# A nanobody against the helix and strands of an Impact domain

Let's begin with a leucine. It sits on a strand just past the end of a helix in our target, an Impact N-terminal domain-containing protein from Bacteroidota, and offers a binder a greasy side chain to lean on.

Here is the target: MENYLTLAGSAEGGYTDRGSRFLAYLYPVWDEAEALVQVEARRREHHAARHVCWGVVLQADGSFTRGSDDGEPSGTAARPIVGALRSAGLTRVVGIVVRYFGGIKLGVPGLIAAYRGAVQDALARAELARREVENLLEIQFAYAAQPRVMQAVKAAGARVLREEWGEAGRLEVACGVGAVSLLSNTLCGLGVQVLDLGEWKG

And here is the starting nanobody: QVQLVESGGGLVQAGGSLRLSCAASGSISDFFKMGWYRQAPGKQRDFLAVILNTGYAVYADSVKGRFTISRDNAKNTAYLQMNSLKVEDTAVYYCAALSIGEKIRNYWGQGTQVTVSS

Co-folded model of the target and the binder:
């Protein structure tokens, strides 16, 4: 997965059925900890709400999901929330849906439709962004190798994030995932130490 | 190059109906959403409706109940069924679409005139 589709910023939406109100909040997030920060903020904001349900899609390929039905029947909130996000092709997004009960029960199909619909309403208003998947590489080299190291970094299209100068040179670079092997092999051919630190958040 | 082409505009009497079409010409693209806007002379462009690739639609309050947006994903075409037309619906109607291919891009059509006579 060389890039992924996500939100450019937050988005909001709503859905109403038989007096119940479903308020959707979507946020771009890097990991589950960031998602839970947003969930807790919405729970504090909506402290009177009966349910604050959520679902998150994570990893560049969207392979990780998690969520909470927060007291709704099992599978009626988190699954539809995640499903709407995945159907839109998004990852690194949390969907939060706050429900205020309207006095009339919706049943399982009604709940599924409402949670999905609230997220879809927010998506209709959303701005999207495409992000490149980059790895963070640490490069340590003798000063004699600096010109060749800088040439290799530039040729790979990698971005220098940080430089440190001591007994040897040290760089941190962001490198598109498709270029990591070539850059690493080139640097190893120069006798330069390269450590792949995994995906760069950006 | 992708272009959006509106059709179906024209002159209609108040109370009548029109169906607008918006077809993508050129290379077919995946559109996350397609929508309709209108602009009367001297006015700002107004949002009317938008439909997601999932079929979920959102409407402006001013047209809810009278206008229906739909789309055919296979043809990359959106439709606006306009019923119970009023003189104040007279405007140039524009189609818009958001592509989510390699680059995220908004496309606008050239517009089609709708004139509602009393």
């Amino acid at each position: 997965m060389e890039n992924y589709l996500t939100l450019a910023g937050s988005a909001e939406g709503g859905y109403t059925d038989r007096g119940s109100r479903f308020l959707a909040y979507l946020y771009p997030v890097w990991d589950e900890a960031e998602a839970l920060v947003q969930v807790e903020a919405r729970r504090r904001e909506h402290h009177a709400a009966r349910h604050v349900c959520w679902g998150v899609v994570l990893q560049a390929d969207g392979s990780f999901t998690r969520g909470s039905d927060d007291g709704e029947p099992s599978g009626t909130a988190a699954r539809p929330i995640v499903g709407a996000l995945r159907s839109a092709g998004l990852t690194r997004v949390v969907g939060i849906v706050v429900r205020y009960f309207g006095g009339i029960k919706l049943g399982v199909p009604g709940l599924i439709a409402a949670y999905r619909g609230a997220v879809q309403d927010a998506l209709a208003r959303a701005e999207l962004a495409r992000r490149e998947v980059e790895n963070l590489l640490e490069i340590q080299f003798a000063y004699a190798a600096q010109p060749r190291v800088m040439q290799a970094v530039k040729a790979a299209g990698a971005r220098v994030l940080r430089e440190e100068w001591g007994e040897a040179g040290r760089l941190e670079v962001a490198c598109g995932v498709g270029a990591v092997s070539l850059l690493s092999n080139t640097l190893c051919g120069l006798g330069v130490q390269v450590l792949d630190l995994g995906e760069w958040k950006g | 190059q992708v272009q959006l082409v509106e059709s179906g505009g024209g002159l209609v009497q108040a109370g009548g109906s029109l169906r607008l079409s918006c077809a993508a010409s050129g290379s077919i693209s995946d559109f996350f959403k397609m929508g309709w806007y209108r602009q009367a002379p001297g006015k700002q462009r107004d949002f009317l409706a938008v439909i997601l690739n999932t079929g979920y639609a959102v409407y402006a309050d001013s047209v809810k109940g009278r206008f229906t947006i739909s789309r055919d994903n296979a043809k990359n075409t959106a439709y606006l069924q306009m019923n119970s037309l009023k003189v104040e619906d007279t405007a140039v109607y524009y189609c818009a679409a958001l592509s989510i291919g390699e680059k995220i891009r908004n496309y606008w059509g050239q517009g089609t005139q709708v004139t509602v006579s009393s």

All the structures and outcomes we will discuss come from computer predictions of the binding interface, and none is measured. Numbering is sequential along each chain, with no antibody scheme applied.

That leucine is the target's L128, and the binder meets it with F32 from CDR1 and I104 from CDR3. CDR2 lies along the preceding helix, over target residues Q120 to A124. We compare each mutant with the parent, meaning the best design so far.

## Where the loops meet L128

Introduced together, F32N, K33R and V58T give a predicted affinity that is compromised. The binder's F32 rests against the target's A88, L123 and L128, whereas asparagine only grazes A88 and L128. R33 adds hydrogen bonds to the target backbone and T58 bonds to the target's D121, but the binder's T54 loses its bond to Q120. The new polar contacts may not repay the lost hydrophobic cover, though we cannot separate the substitutions.

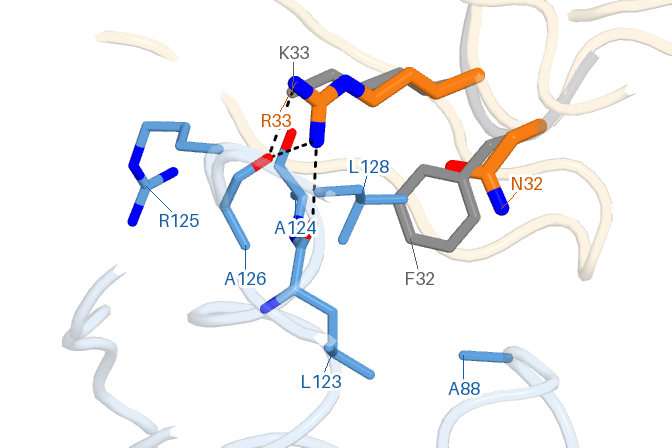
K33R and F32N near the target's A88, A124 and L128, with old side chains gray, new ones orange and target residues blue. Only one of the repeated predictions is pictured each time, with dashes for its possible hydrogen bonds; some don't hold up in repeat predictions, and the text doesn't count them.

Next come F32Y, I100W and E102D, which are predicted to destabilize the complex severely. The mutant has no reliable placement, so we have only the old contacts to read. F32 occupies a nonpolar patch, I100 touches the target's L5, and E102 skims its R130. An added hydroxyl or a bulky indole could be hard to accommodate.

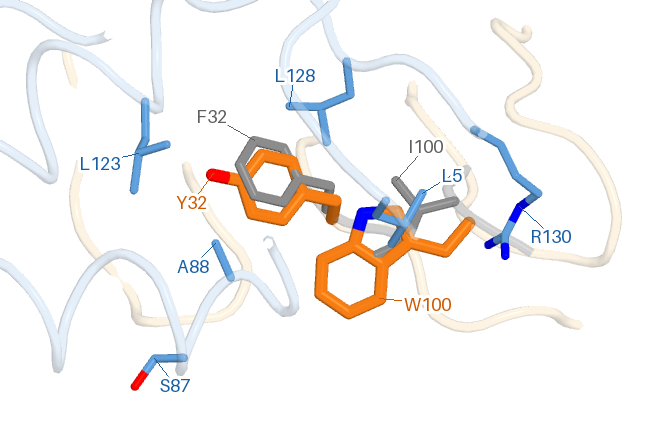
I100W and F32Y beside the target's L5, L123, L128 and R130.

Carrying F32Y, V50K and L98E, the binder is expected to attach far less firmly. Its position again becomes uncertain. In the parent, V50 and L98 lie at the margins of the target's A124 and L128. Charges there could be costly to shield from water, but F32Y is also present and may contribute.

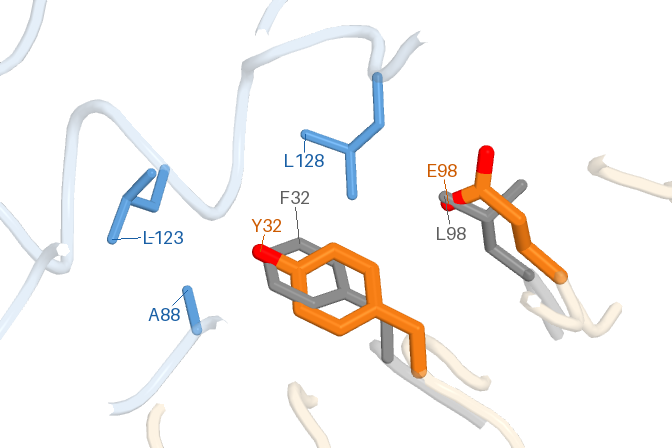
F32Y and L98E by the target's A88, L123 and L128.

## CDR2 along the helix, with its partners

With Y56F and I104A, the prediction is a large regression from the parent, and no dependable binding arrangement emerges. The binder's Y56 lies over Q120 and D121 and hydrogen-bonds to D121, which a phenylalanine side chain cannot do. Alanine, meanwhile, has little of the reach that lets I104 cover the target's L5, L128 and A129. Either loss could matter.

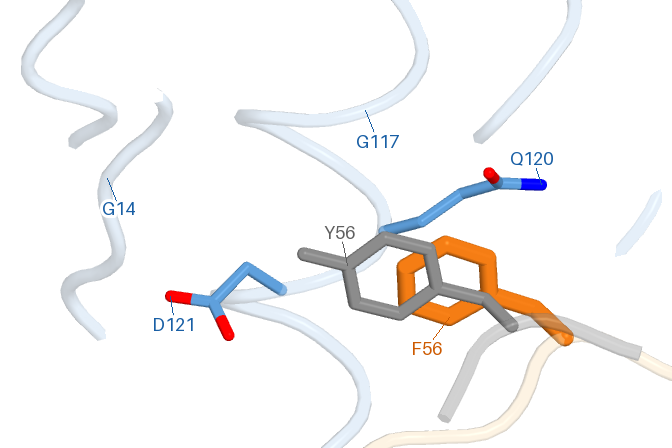
Y56F near the target's G117, Q120 and D121.

If T54R is tested alone, it should come out far behind the parent. The binder's small threonine hydrogen-bonds to the target's Q120, and with arginine the model cannot settle on a complex. Arginine is a capable hydrogen-bond donor, so I suspect its length or charge is the difficulty.

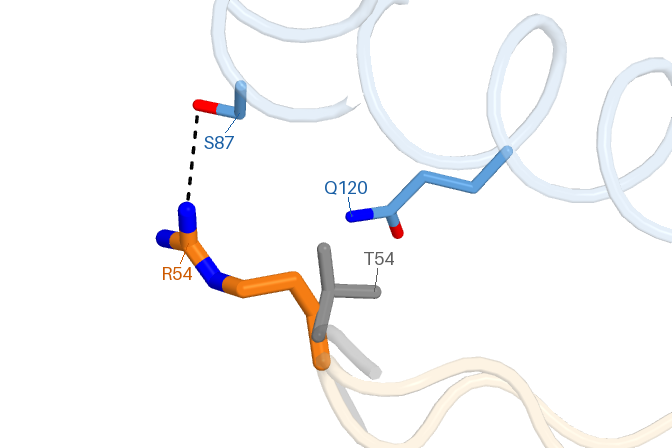
T54R beside the target's S87 and Q120.

Introducing F32M and Y56H lowers the predicted affinity. Histidine keeps the tyrosine's contacts with Q120 and D121 and adds a bond to the D121 backbone. Methionine, however, holds only L128, giving up A88 and L123, and the bond from the binder's T54 to Q120 disappears. The contacts cast more suspicion on methionine without proving the case.

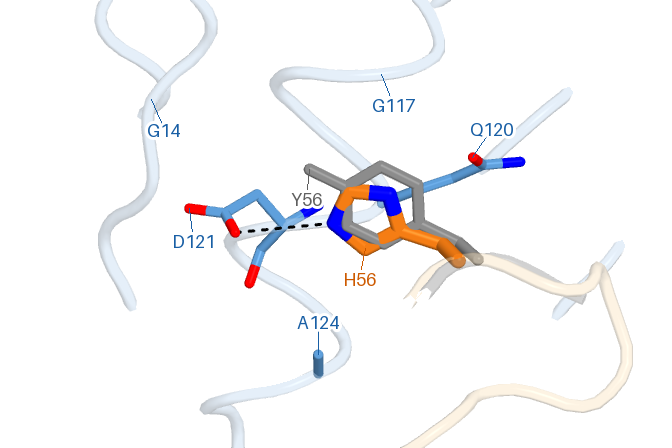
Y56H with the target's Q120, D121 and A124.

The combination of F32I, T54H and I104M greatly destabilizes the modelled complex, leaving no trustworthy structure. Positions 32 and 104 stay hydrophobic but change shape on either side of the target's L128, while a ring replaces the threonine that bonds to Q120. Poor fit is plausible at any of them.

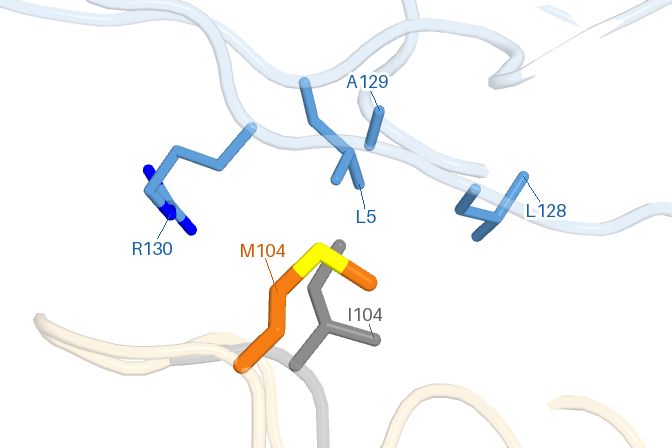
I104M against the target's L5, L128, A129 and R130.

With L52N alone, the binder is predicted to hold on much less firmly. Its leucine nestles against the target's Q120, L123 and A124, and the asparagine mutant cannot be placed with confidence. The two side chains are similar in size, so the likely problem is a polar amide on a surface that suits hydrocarbon.

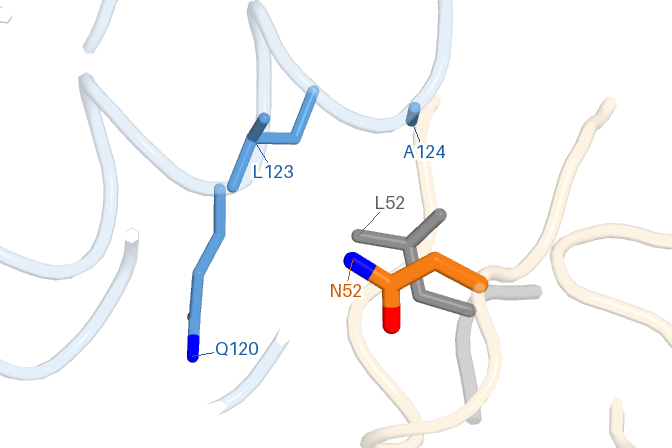
L52N over the target's Q120, L123 and A124.

For L52Y, T54D and L98G, the computed result is a steep step down from the parent, again without a credible pose. Tyrosine brings bulk to the helix face, aspartate puts a charge at the Q120 bond, and glycine removes the side chain near the target's L128. We cannot say which is responsible.

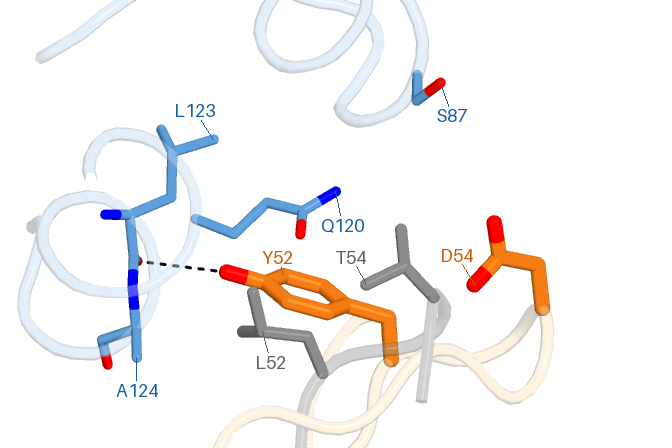
L52Y and T54D near the target's S87, Q120, L123 and A124.

## CDR3 on the strands, and the helix rim

If L52I, I100V and I104V are tested together, they should come out ahead of the parent. I52 makes a narrower contact, centred on A124. V100 still touches L5 and keeps its backbone bond to R130. V104 trades L5 for R130 while retaining L128 and A129, and the binder's L98 settles against L128. Compact, branched side chains may let the loops seat better, although no single substitution can take the credit. This mutant becomes the parent.

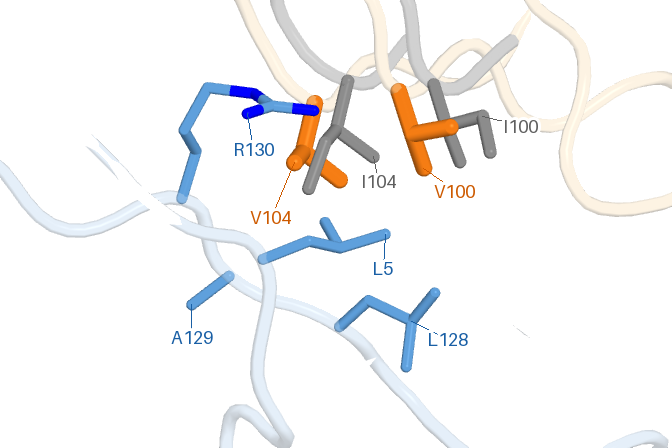
I104V and I100V alongside the target's L5, L128, A129 and R130.

Introduced into this parent, G101W leaves the predicted affinity about the same. The glycine's backbone bond to the target's R130 goes, and tryptophan finds no lasting contact. Elsewhere, the binder's I52 gains Q120, while L98 and V104 lose L128 and R130 respectively. The ring probably points away from the target, and we keep the parent.

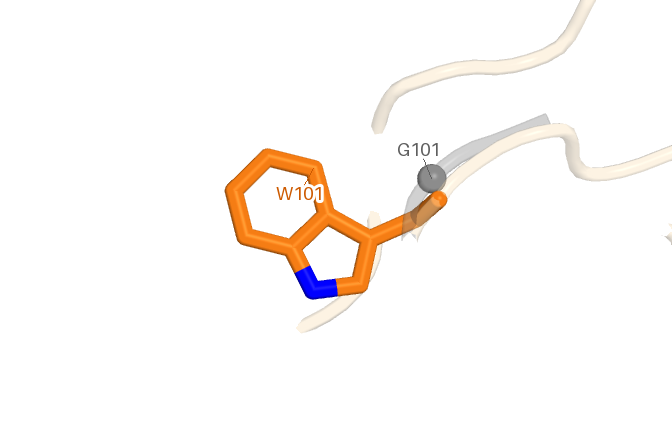
G101W, with no target residue close enough to be drawn.

Together, K33Y and V58L are expected to destabilize the complex sharply. The binder's K33 hydrogen-bonds to the backbone of A124 and A126, where the target's helix ends, and tyrosine makes no consistent contact. L58 sits more fully against A124 and R125 than valine does. Helix ends expose carbonyl oxygens that suit a lysine, so losing those bonds is my leading explanation, though it is not isolated.

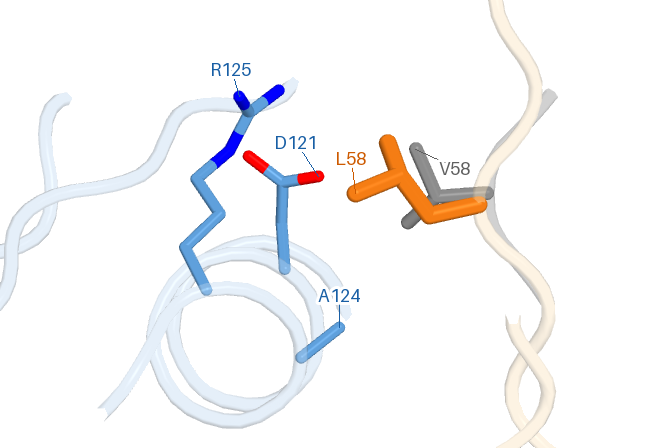
V58L beside the target's D121, A124 and R125.

Carrying V58T and G101T, the binder is predicted to attach more firmly. T58 only brushes the target's D121 and A124, much as valine does, and T101 skims R130 without the glycine's backbone bond. The binder's Y56 gains contact with A124. These small shifts don't clearly explain the gain, but both threonines go forward in the new parent.

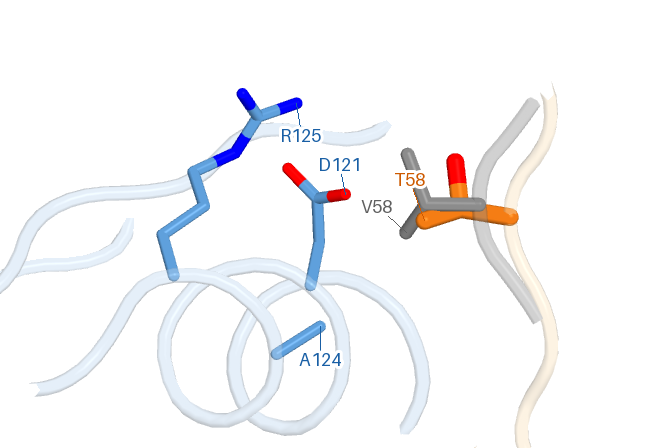
V58T near the target's D121, A124 and R125.

For N106E, the calculation shows an improvement on the parent. Neither asparagine nor glutamate at this CDR3 position stays in touch with the target, so contacts offer no explanation. An effect on loop shape or overall charge is conceivable. We carry N106E forward.

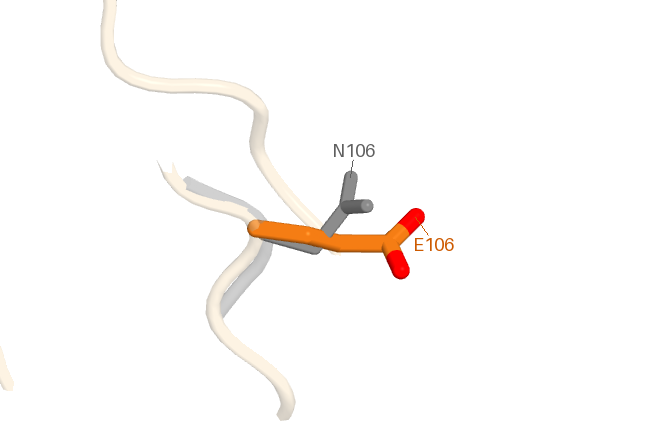
N106E, shown without target residues because none is near enough.

## The surface around L123 and L128

If F32N is tested by itself, it should land far behind the parent. Phenylalanine covers the target's L123 and L128, while asparagine just brushes A88 and L128. The binder's K33 gains a backbone bond to L123, N53 moves its bond from A88 to S87, and T54 loses touch with A88. Here the loss belongs to one substitution, and I infer that this patch needs the broad, nonpolar ring.

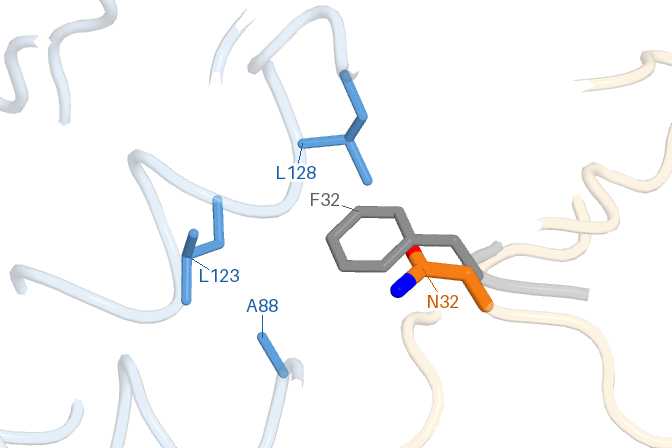
F32N facing the target's A88, L123 and L128.

Introduced as a set, I52R, T101N and V104I badly compromise the predicted affinity, and the binder's placement becomes unreliable. Arginine brings charge and length where I52 meets the target's Q120, L123 and A124. It is the natural suspect, since position 101 hardly touches the target and the starting design already has isoleucine at 104, but the effects remain entangled.

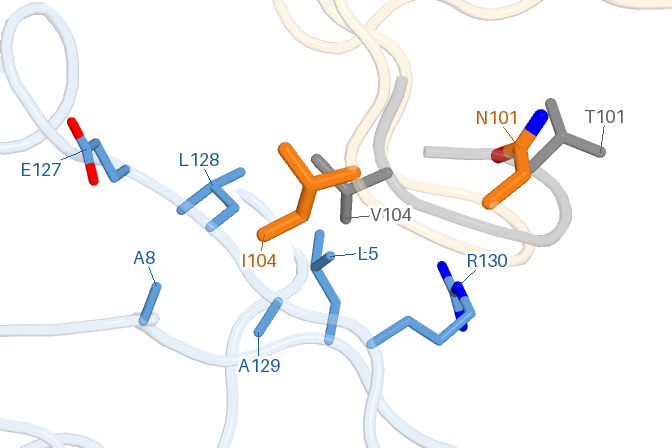
V104I and T101N, with the mutant laid onto the parent's pose, near the target's L5, L128, A129 and R130.

L98I leaves the modelled stability of the complex essentially unchanged. The binder's leucine touches the target's L128, and isoleucine has no persistent contact. That contact therefore seems dispensable, and the parent stays.

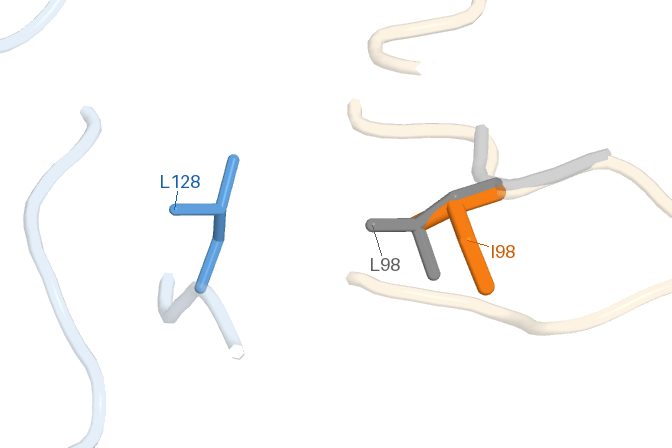
L98I next to the target's L128.

## What this target asks of a binder

Our best design carries L52I, V58T, I100V, G101T, I104V and N106E. It is predicted to bind far better than the starting nanobody, with a confidently modelled interface.

Its sequence is: QVQLVESGGGLVQAGGSLRLSCAASGSISDFFKMGWYRQAPGKQRDFLAVIINTGYATYADSVKGRFTISRDNAKNTAYLQMNSLKVEDTAVYYCAALSVTEKVREYWGQGTQVTVSS

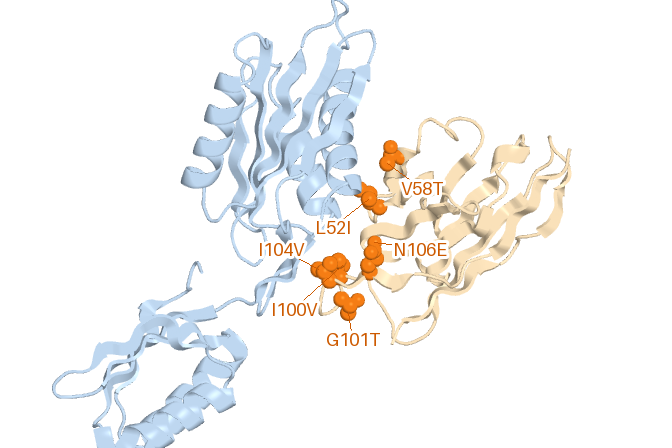
The whole final complex, with the target pale blue, the binder pale orange and side chains that differ from the start as orange spheres.

The predictions favor a hydrophobic centre of well-fitted side chains. On the binder, that means phenylalanine at 32 for the target's L123 and L128, and isoleucine or leucine at 52 for the helix face around A124. Valines at 100 and 104 suit the strands, covering L5, L128 and A129.

Around this centre, they favor keeping the binder's hydrogen bonds. K33 reaches the target backbone at the helix end, N53 bonds to the backbone of A88, T54 to Q120 and Y56 to D121, while the CDR3 backbone at 100 and 102 engages R130. The threonines at 58 and 101 are favored as a pair, and glutamate at 106 on its own, for reasons the contacts leave open.

The clearest things to avoid, each predicted to be very costly alone, are asparagine at 32 or 52 and arginine at 54. More tentatively, the predictions argue against any replacement of F32 or K33, bulk or charge at 52 and 54, and charges at 50 and 98.